# Nanobody design against an HTH MerR-type domain

The target is an HTH MerR-type domain-containing protein from Actinomycetes, and the sequence used may be a single domain of it.

Target sequence: MCGYVSGVPPKYVPTGEAAREIGVGRATLARWWSDGLVKPALVTAGGHARWDVDDLKRQLAERPRASGG

Starting nanobody (VHH): QVQLVETGGGLVQPGGSLRLSCAASGFTPGIVLMGWARQVPGKGLEWVSYIFISGSAEYQDSVKGRFTISRDNAKSTVYLQMNSLKPEDTAVYYCATLSYDEAVGDLHGSWGQGTQVTVSS

Structure prediction before any mutation:
């Protein structure tokens, strides 16, 4: 079954929900994806991004360290 | 540009507490996250805790349960409450932000000058 995994399943959410979880607008997160600044967990056949919010947060938190703190 | 000012560092005995503050000056639209990193003597720079505009917070495993991050959006200020301090928490603590610069199309990090925290018996 595609939607079932024993243990703690990953939650994949649409762009709007992921944006709300970090406090930005939907269009902003979509632009970040379009510009290659962040990556969704997967993209559906219809071209709709799906996000793992914890992974998105990790990607963003790593950027200040990478820029040379 | 965002300028960051850290306060609240100092000398404290093991088991003591300190509260760090970091104020972002000027108009700060586009700040996505604020947080704290530390430079421990003899080690590299490491994240301690960060908090998003939404209020969602993350912590390094070694500080969970002892440190609490919070933010006051109206004041563009982030706080780190540090309880049960240990000698291994001794470090320079830096405030850090991540901002989105729409004109360039990039996510940009900014850092404060740091505040010393020393935990010594």
């Amino acid at each position: 079954m595609c939607g079932y995994v024993s243990g703690v399943p990953p939650k994949y959410v649409p762009t709007g929900e992921a944006a709300r979880e970090i406090g930005v607008g939907r269009a902003t997160l979509a632009r970040w994806w379009s510009d290659g600044l962040v990556k969704p967990a997967l993209v559906t056949a219809g071209g709709h991004a799906r996000w793992d919010v914890d992974d998105l947060k990790r990607q963003l938190a790593e950027r200040p360290r990478a820029s040379g703190g | 540009q965002v300028q960051l000012v850290e306060t609240g560092g100092g000398l404290v005995q093991p088991g003591g507490s300190l509260r760090l503050s970091c104020a972002a000056s000027g108009f700060t639209p586009g700040i996505v996250l604020m947080g704290w990193a530390r430079q421990v003597p003899g080690k590299g720079l490491e994240w301690v805790s960060y908090i998003f505009i939404s209020g969602s917070a993350e912590y390094q495993d070694s500080v969970k349960g002892r440190f609490t991050i919070s933010r006051d959006n109206a004041k563009s200020t982030v706080y780190l409450q540090m309880n049960s301090l240990k000698p291994e928490d001794t470090a320079v603590y830096y405030c850090a932000t991540l901002s989105y610069d729409e004109a360039v199309g990039d996510l940009h990090g900014s850092w404060g000058q740091g505040t010393q925290v020393t935990v010594s018996s």

The site is mostly helical. It includes the target's nonpolar I22, W32, L60 and A61, the basic R31, K57, R58 and R63, and loop residues G23, L37, P64 and R65. Numbering is sequential along each chain and follows no antibody scheme.

Nothing here is measured: every structure and outcome is a prediction. Each variant is made from the working design, the best so far, and compared with it.

## F52L+S54D

Computed binding goes down sharply with F52L+S54D. In the working design, CDR2 residue F52 lies against the target's I22, K57 and L60, while S54 touches I22 and hydrogen-bonds to the E21 backbone. The variant has no reliable placement. Leucine offers less surface and aspartate brings negative charge near E21, so either could be responsible.

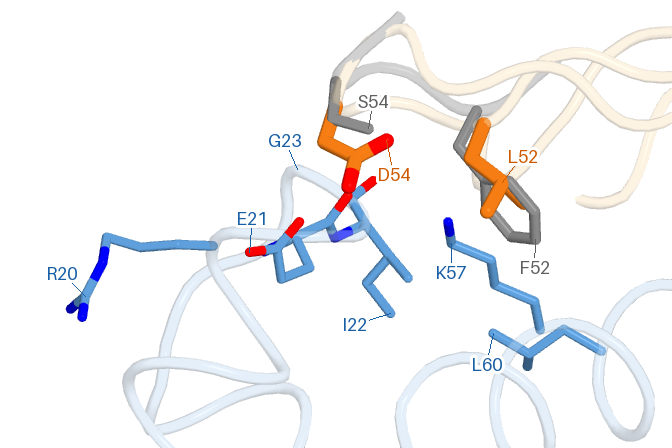
F52L+S54D overlaid on the earlier pose near target E21, I22, K57 and L60, with old side chains gray, new ones orange and target residues blue. Dashes in these pictures mark polar contacts in a single prediction; the text counts only contacts that most of the models share.

## D106P+L107P

D106P+L107P is predicted to destabilize the complex severely. In CDR3, D106 forms a salt bridge with the target's R63, and L107 rests against W32, L37 and R63. No dependable pose emerges with the prolines, which remove both side chains and probably constrain the loop.

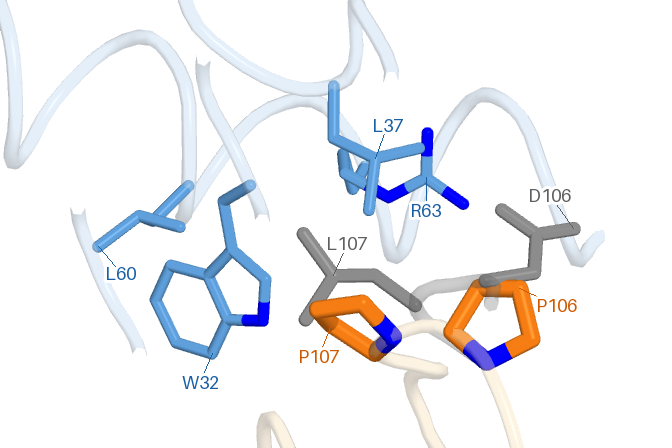
D106P+L107P beside target W32, L37, L60 and R63.

## L107Y

L107Y is expected to reduce affinity. Leucine's contacts with the target's W32, L37 and R63 give way to an uncertain pose, so tyrosine's own contacts cannot be read. Its bulk or its hydroxyl may suit this largely nonpolar patch poorly.

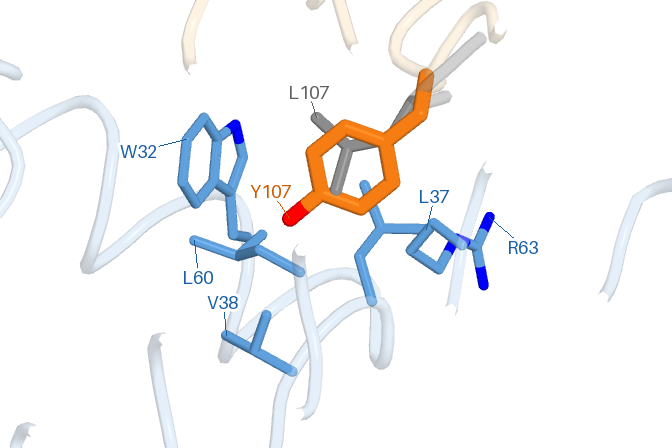
L107Y with target W32, L37, L60 and R63.

## L107F

With L107F, the modelled interaction gets stronger. Phenylalanine keeps leucine's contacts with the target's W32, L37 and R63 and also reaches L60, although the binder's Y100 loses touch with target T28. The ring seems to fill the patch more fully, which points to the hydroxyl as tyrosine's problem. L107F joins the working design.

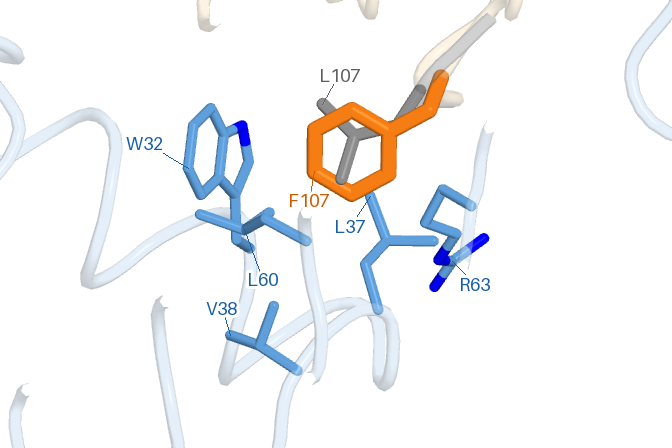
L107F among target W32, L37, L60 and R63.

## F107Q

F107Q is expected to reduce affinity greatly. The ring's contacts with the target's W32, L37, L60 and R63 are replaced by no trustworthy pose. As with tyrosine, a polar group is probably costly to bury here.

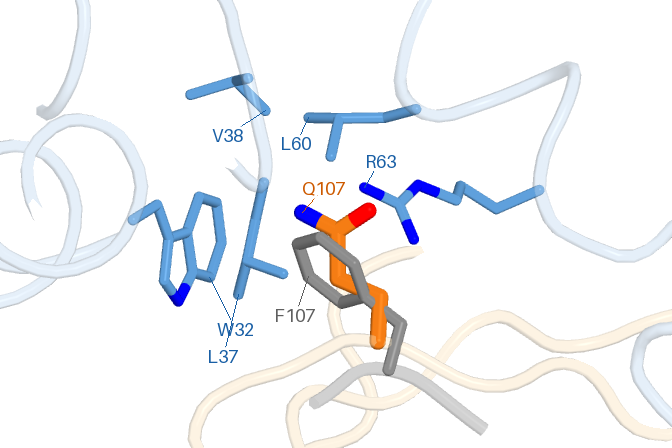
F107Q overlaid on the earlier pose, with target W32, L37, L60 and R63.

## F52Y+G109H

The modelled interaction gets much weaker with F52Y+G109H. Y52 retains contact with the target's I22, K57 and L60 and adds a hydrogen bond to the K57 backbone. In CDR3, H109 leans on target R63, replacing glycine's backbone hydrogen bond with target G68.

The binder's D106 loses its salt bridge to R63, and its L98 and W111 lose, respectively, packing and a backbone hydrogen bond with target P64. These losses suggest crowding by histidine, but the two changes are not separated.

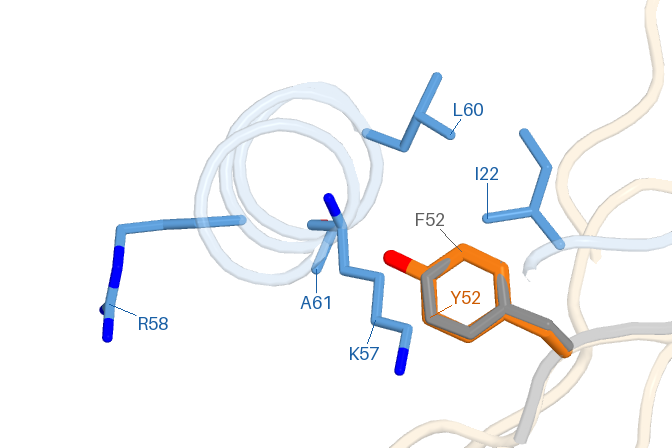
F52Y near target I22, K57 and L60.

## S54D+Y100V

S54D+Y100V is predicted to destabilize the complex heavily, and the variant cannot be placed with confidence. It gives up serine's fit against the target's E21 and I22, along with the ring of CDR3 residue Y100 that meets target W32. Repulsion from E21 and lost aromatic surface are both plausible causes.

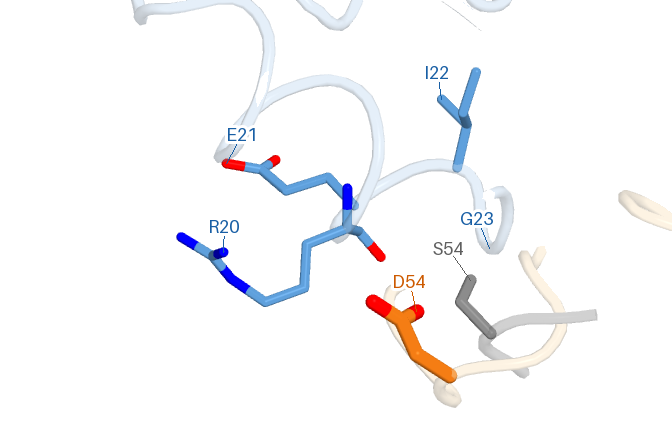
S54D beside target R20, E21, I22 and G23.

## I53K

Computed binding goes up with I53K in CDR2. Isoleucine touches only the target's G23. Lysine keeps that contact and adds a backbone-to-backbone hydrogen bond with target I22, while the binder's V32 gains contact with target V24. No salt bridge appears, so the benefit may come from how the loop settles. I53K is carried forward.

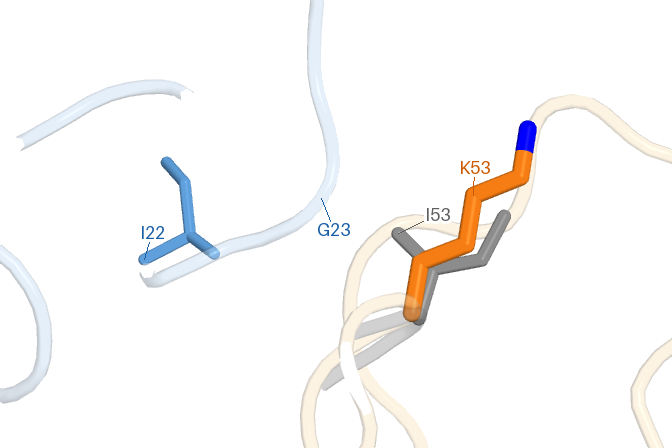
I53K next to target I22 and G23.

## S54T

S54T is expected to reduce affinity. Threonine preserves serine's hydrogen bond to the target's E21 backbone and its contact with I22. However, the binder's K53 separates from target I22 and G23, and its V32 from V24. The extra methyl group appears to displace the neighbouring backbone.

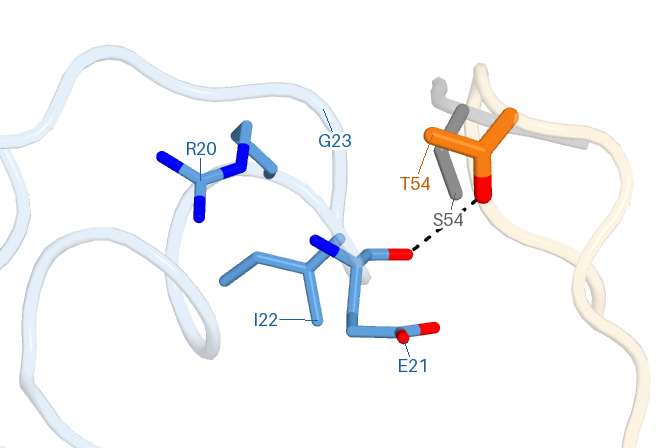
S54T with target E21, I22 and G23.

## A57T+D106T

Computed binding goes down steeply with A57T+D106T. In CDR2, A57 has no steady target contact, and threonine only grazes the target's K57. T106 loses the salt bridge to R63 and finds no lasting partner.

The binder's S54 gains a backbone hydrogen bond with target I22, but its V32 leaves V24, its L33 leaves A61, and its W47 no longer bonds to the A61 backbone. The missing charge is a likely cause, though this pair alone cannot show it.

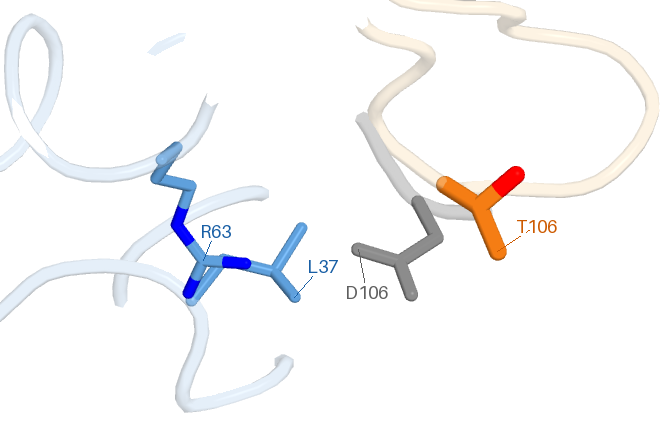
D106T near target L37 and R63.

## D106T

On its own, D106T makes the modelled interaction far weaker. The salt bridge to the target's R63 disappears and the pose shifts. The binder's V32 and L33 part from target V24 and A61, and framework residue L45 loses its backbone hydrogen bond to R65. This change is therefore enough for a large loss without A57T, probably because the charge pair anchors CDR3.

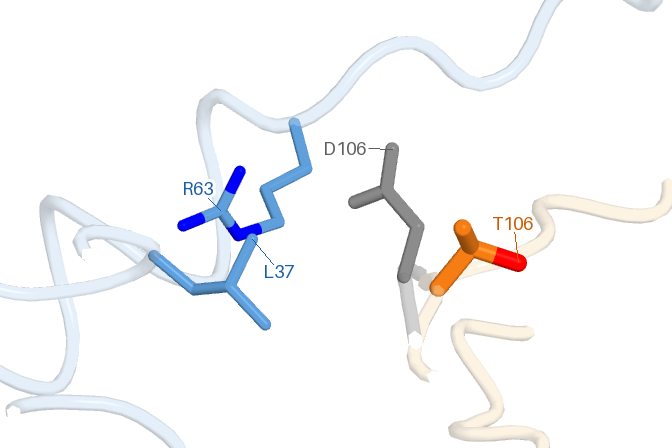
D106T alone, with target L37 and R63.

## G109Y

G109Y is predicted to destabilize the complex. Tyrosine, like glycine, only brushes the target's P64. Meanwhile the binder's L45 loses its bond to target R65, W47 its packing against A61, and L98 its contact with P64. As with histidine, a large ring seems to disturb the surrounding interface.

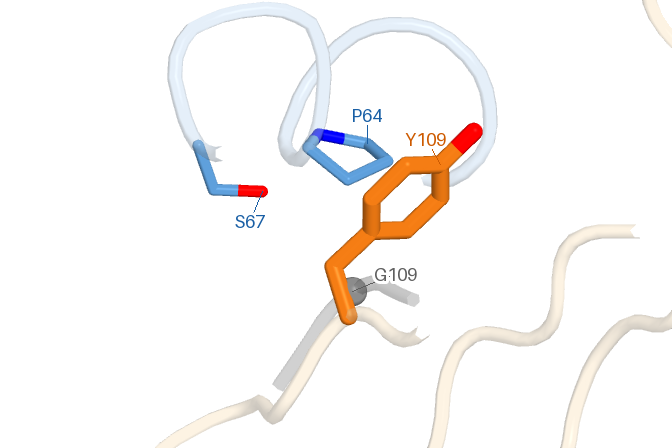
G109Y beside target P64 and S67.

## L98I

L98I is expected to reduce affinity substantially. In CDR3, leucine nestles against the target's L60, R63 and P64, whereas isoleucine meets A61 instead. The binder's L45 and K53 lose their backbone hydrogen bonds, and its V32 loses target V24. The two side chains are isomers, so branching next to the backbone is the likely difficulty.

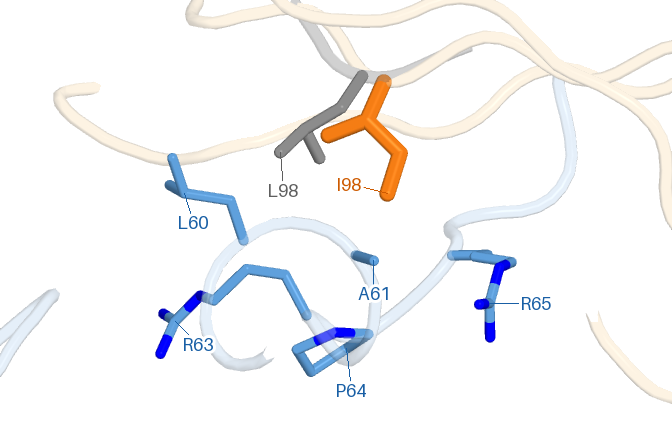
L98I among target L60, A61, R63 and P64.

## F107M

Computed binding is essentially unchanged by F107M. Methionine covers the same target residues as phenylalanine: W32, L37, L60 and R63. Nonpolar reach thus appears to matter more than aromaticity. The working design keeps F107.

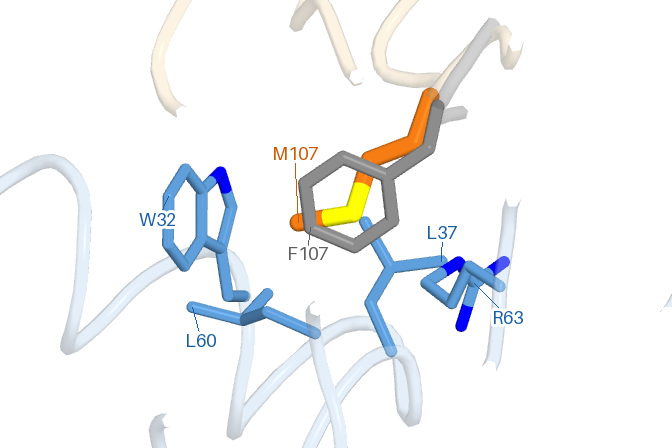
F107M against target W32, L37, L60 and R63.

## T97F

With T97F, the modelled interaction gets weaker. This CDR3 threonine has marginal contact with the target's P64, and phenylalanine makes no consistent contact. The binder's V32 loses target V24, and its K53 loses the bond to I22. Local contacts do not explain the result, which may be indirect.

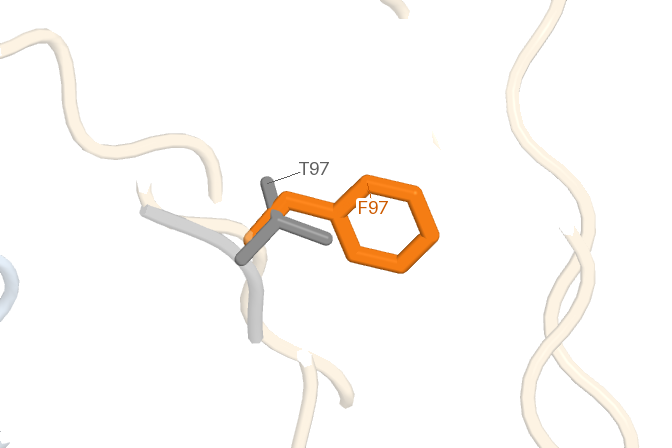
T97F, with no target residue close enough to be drawn.

## S54Y+L98V

S54Y+L98V is predicted to destabilize the complex markedly. Y54 touches the target's G23 in place of serine's contacts with E21 and I22. V98 keeps P64 but no longer reaches L60 or R63. The binder's V32, L45 and K53 suffer the same losses as with L98I. Both changes resemble earlier unfavourable ones, and their shares cannot be separated.

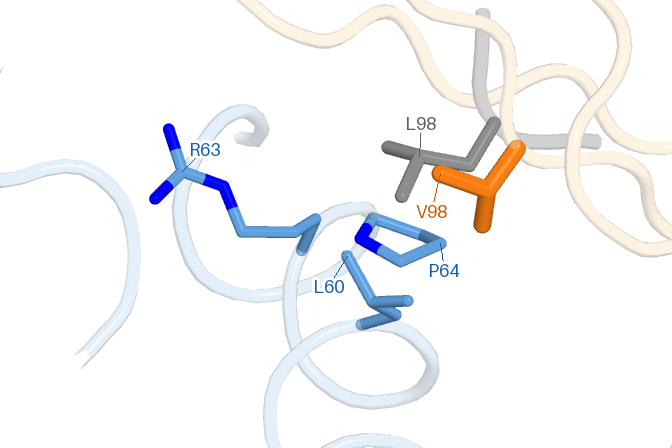
L98V near target L60, R63 and P64.

## E58L+G109S

E58L+G109S is expected to enhance affinity. In CDR2, E58 forms a salt bridge with the target's K57 but also sits near the like-charged target D54. Leucine gives up both interactions and lies along target K57 and R58, presumably against their hydrocarbon stems. S109 makes fuller contact with target P64 than glycine does.

The binder's S54 gains a backbone hydrogen bond with target I22. Its V32 loses V24, its L33 loses A61, and its W47 loses the bond to the A61 backbone, so these contacts appear dispensable. Relief of repulsion and closer packing could each contribute, and neither change is tested alone. Both are kept.

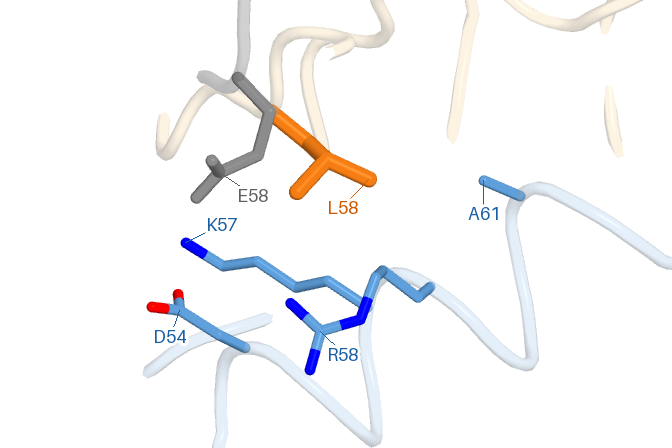
E58L with target D54, K57, R58 and A61.

## Final design

The best design overall carries I53K+E58L+L107F+G109S. Its computed binding is far stronger than that of the starting nanobody, and its interface is predicted with confidence.

Final sequence: QVQLVETGGGLVQPGGSLRLSCAASGFTPGIVLMGWARQVPGKGLEWVSYIFKSGSALYQDSVKGRFTISRDNAKSTVYLQMNSLKPEDTAVYYCATLSYDEAVGDFHSSWGQGTQVTVSS

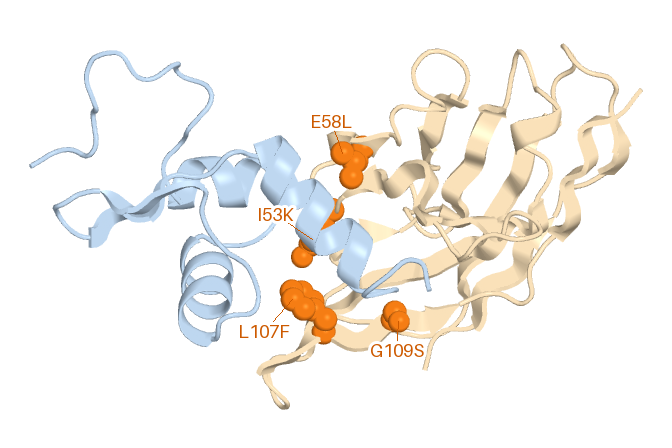
The whole final complex, with the target pale blue, the binder pale orange and side chains that differ from the start as orange spheres.

## What the target wants from a binder

The predictions favor a CDR3 that covers the target's W32, L37, L60, R63 and P64. Binder position 107 suits a sizeable nonpolar side chain, phenylalanine or methionine, and fares poorly with tyrosine or glutamine. Position 106 favors aspartate to pair with R63, and position 98 favors leucine over side chains branched next to the backbone. Position 109 is best kept small. Y100 lies against target T28 and W32, though its contribution is never isolated.

In CDR2, the predictions favor lysine at 53 and a compact serine at 54 along the target's E21 to G23. F52 stays against target I22, K57 and L60, with replacements tried only in pairs. Leucine at 58, near target D54, K57 and R58, is favored together with serine at 109.

The changes to avoid are polar groups at 107, loss of the charge at 106, prolines at 106 and 107 together, and large rings at 97 or 109. Added bulk at 54 is also disfavored, and negative charge there is suspect.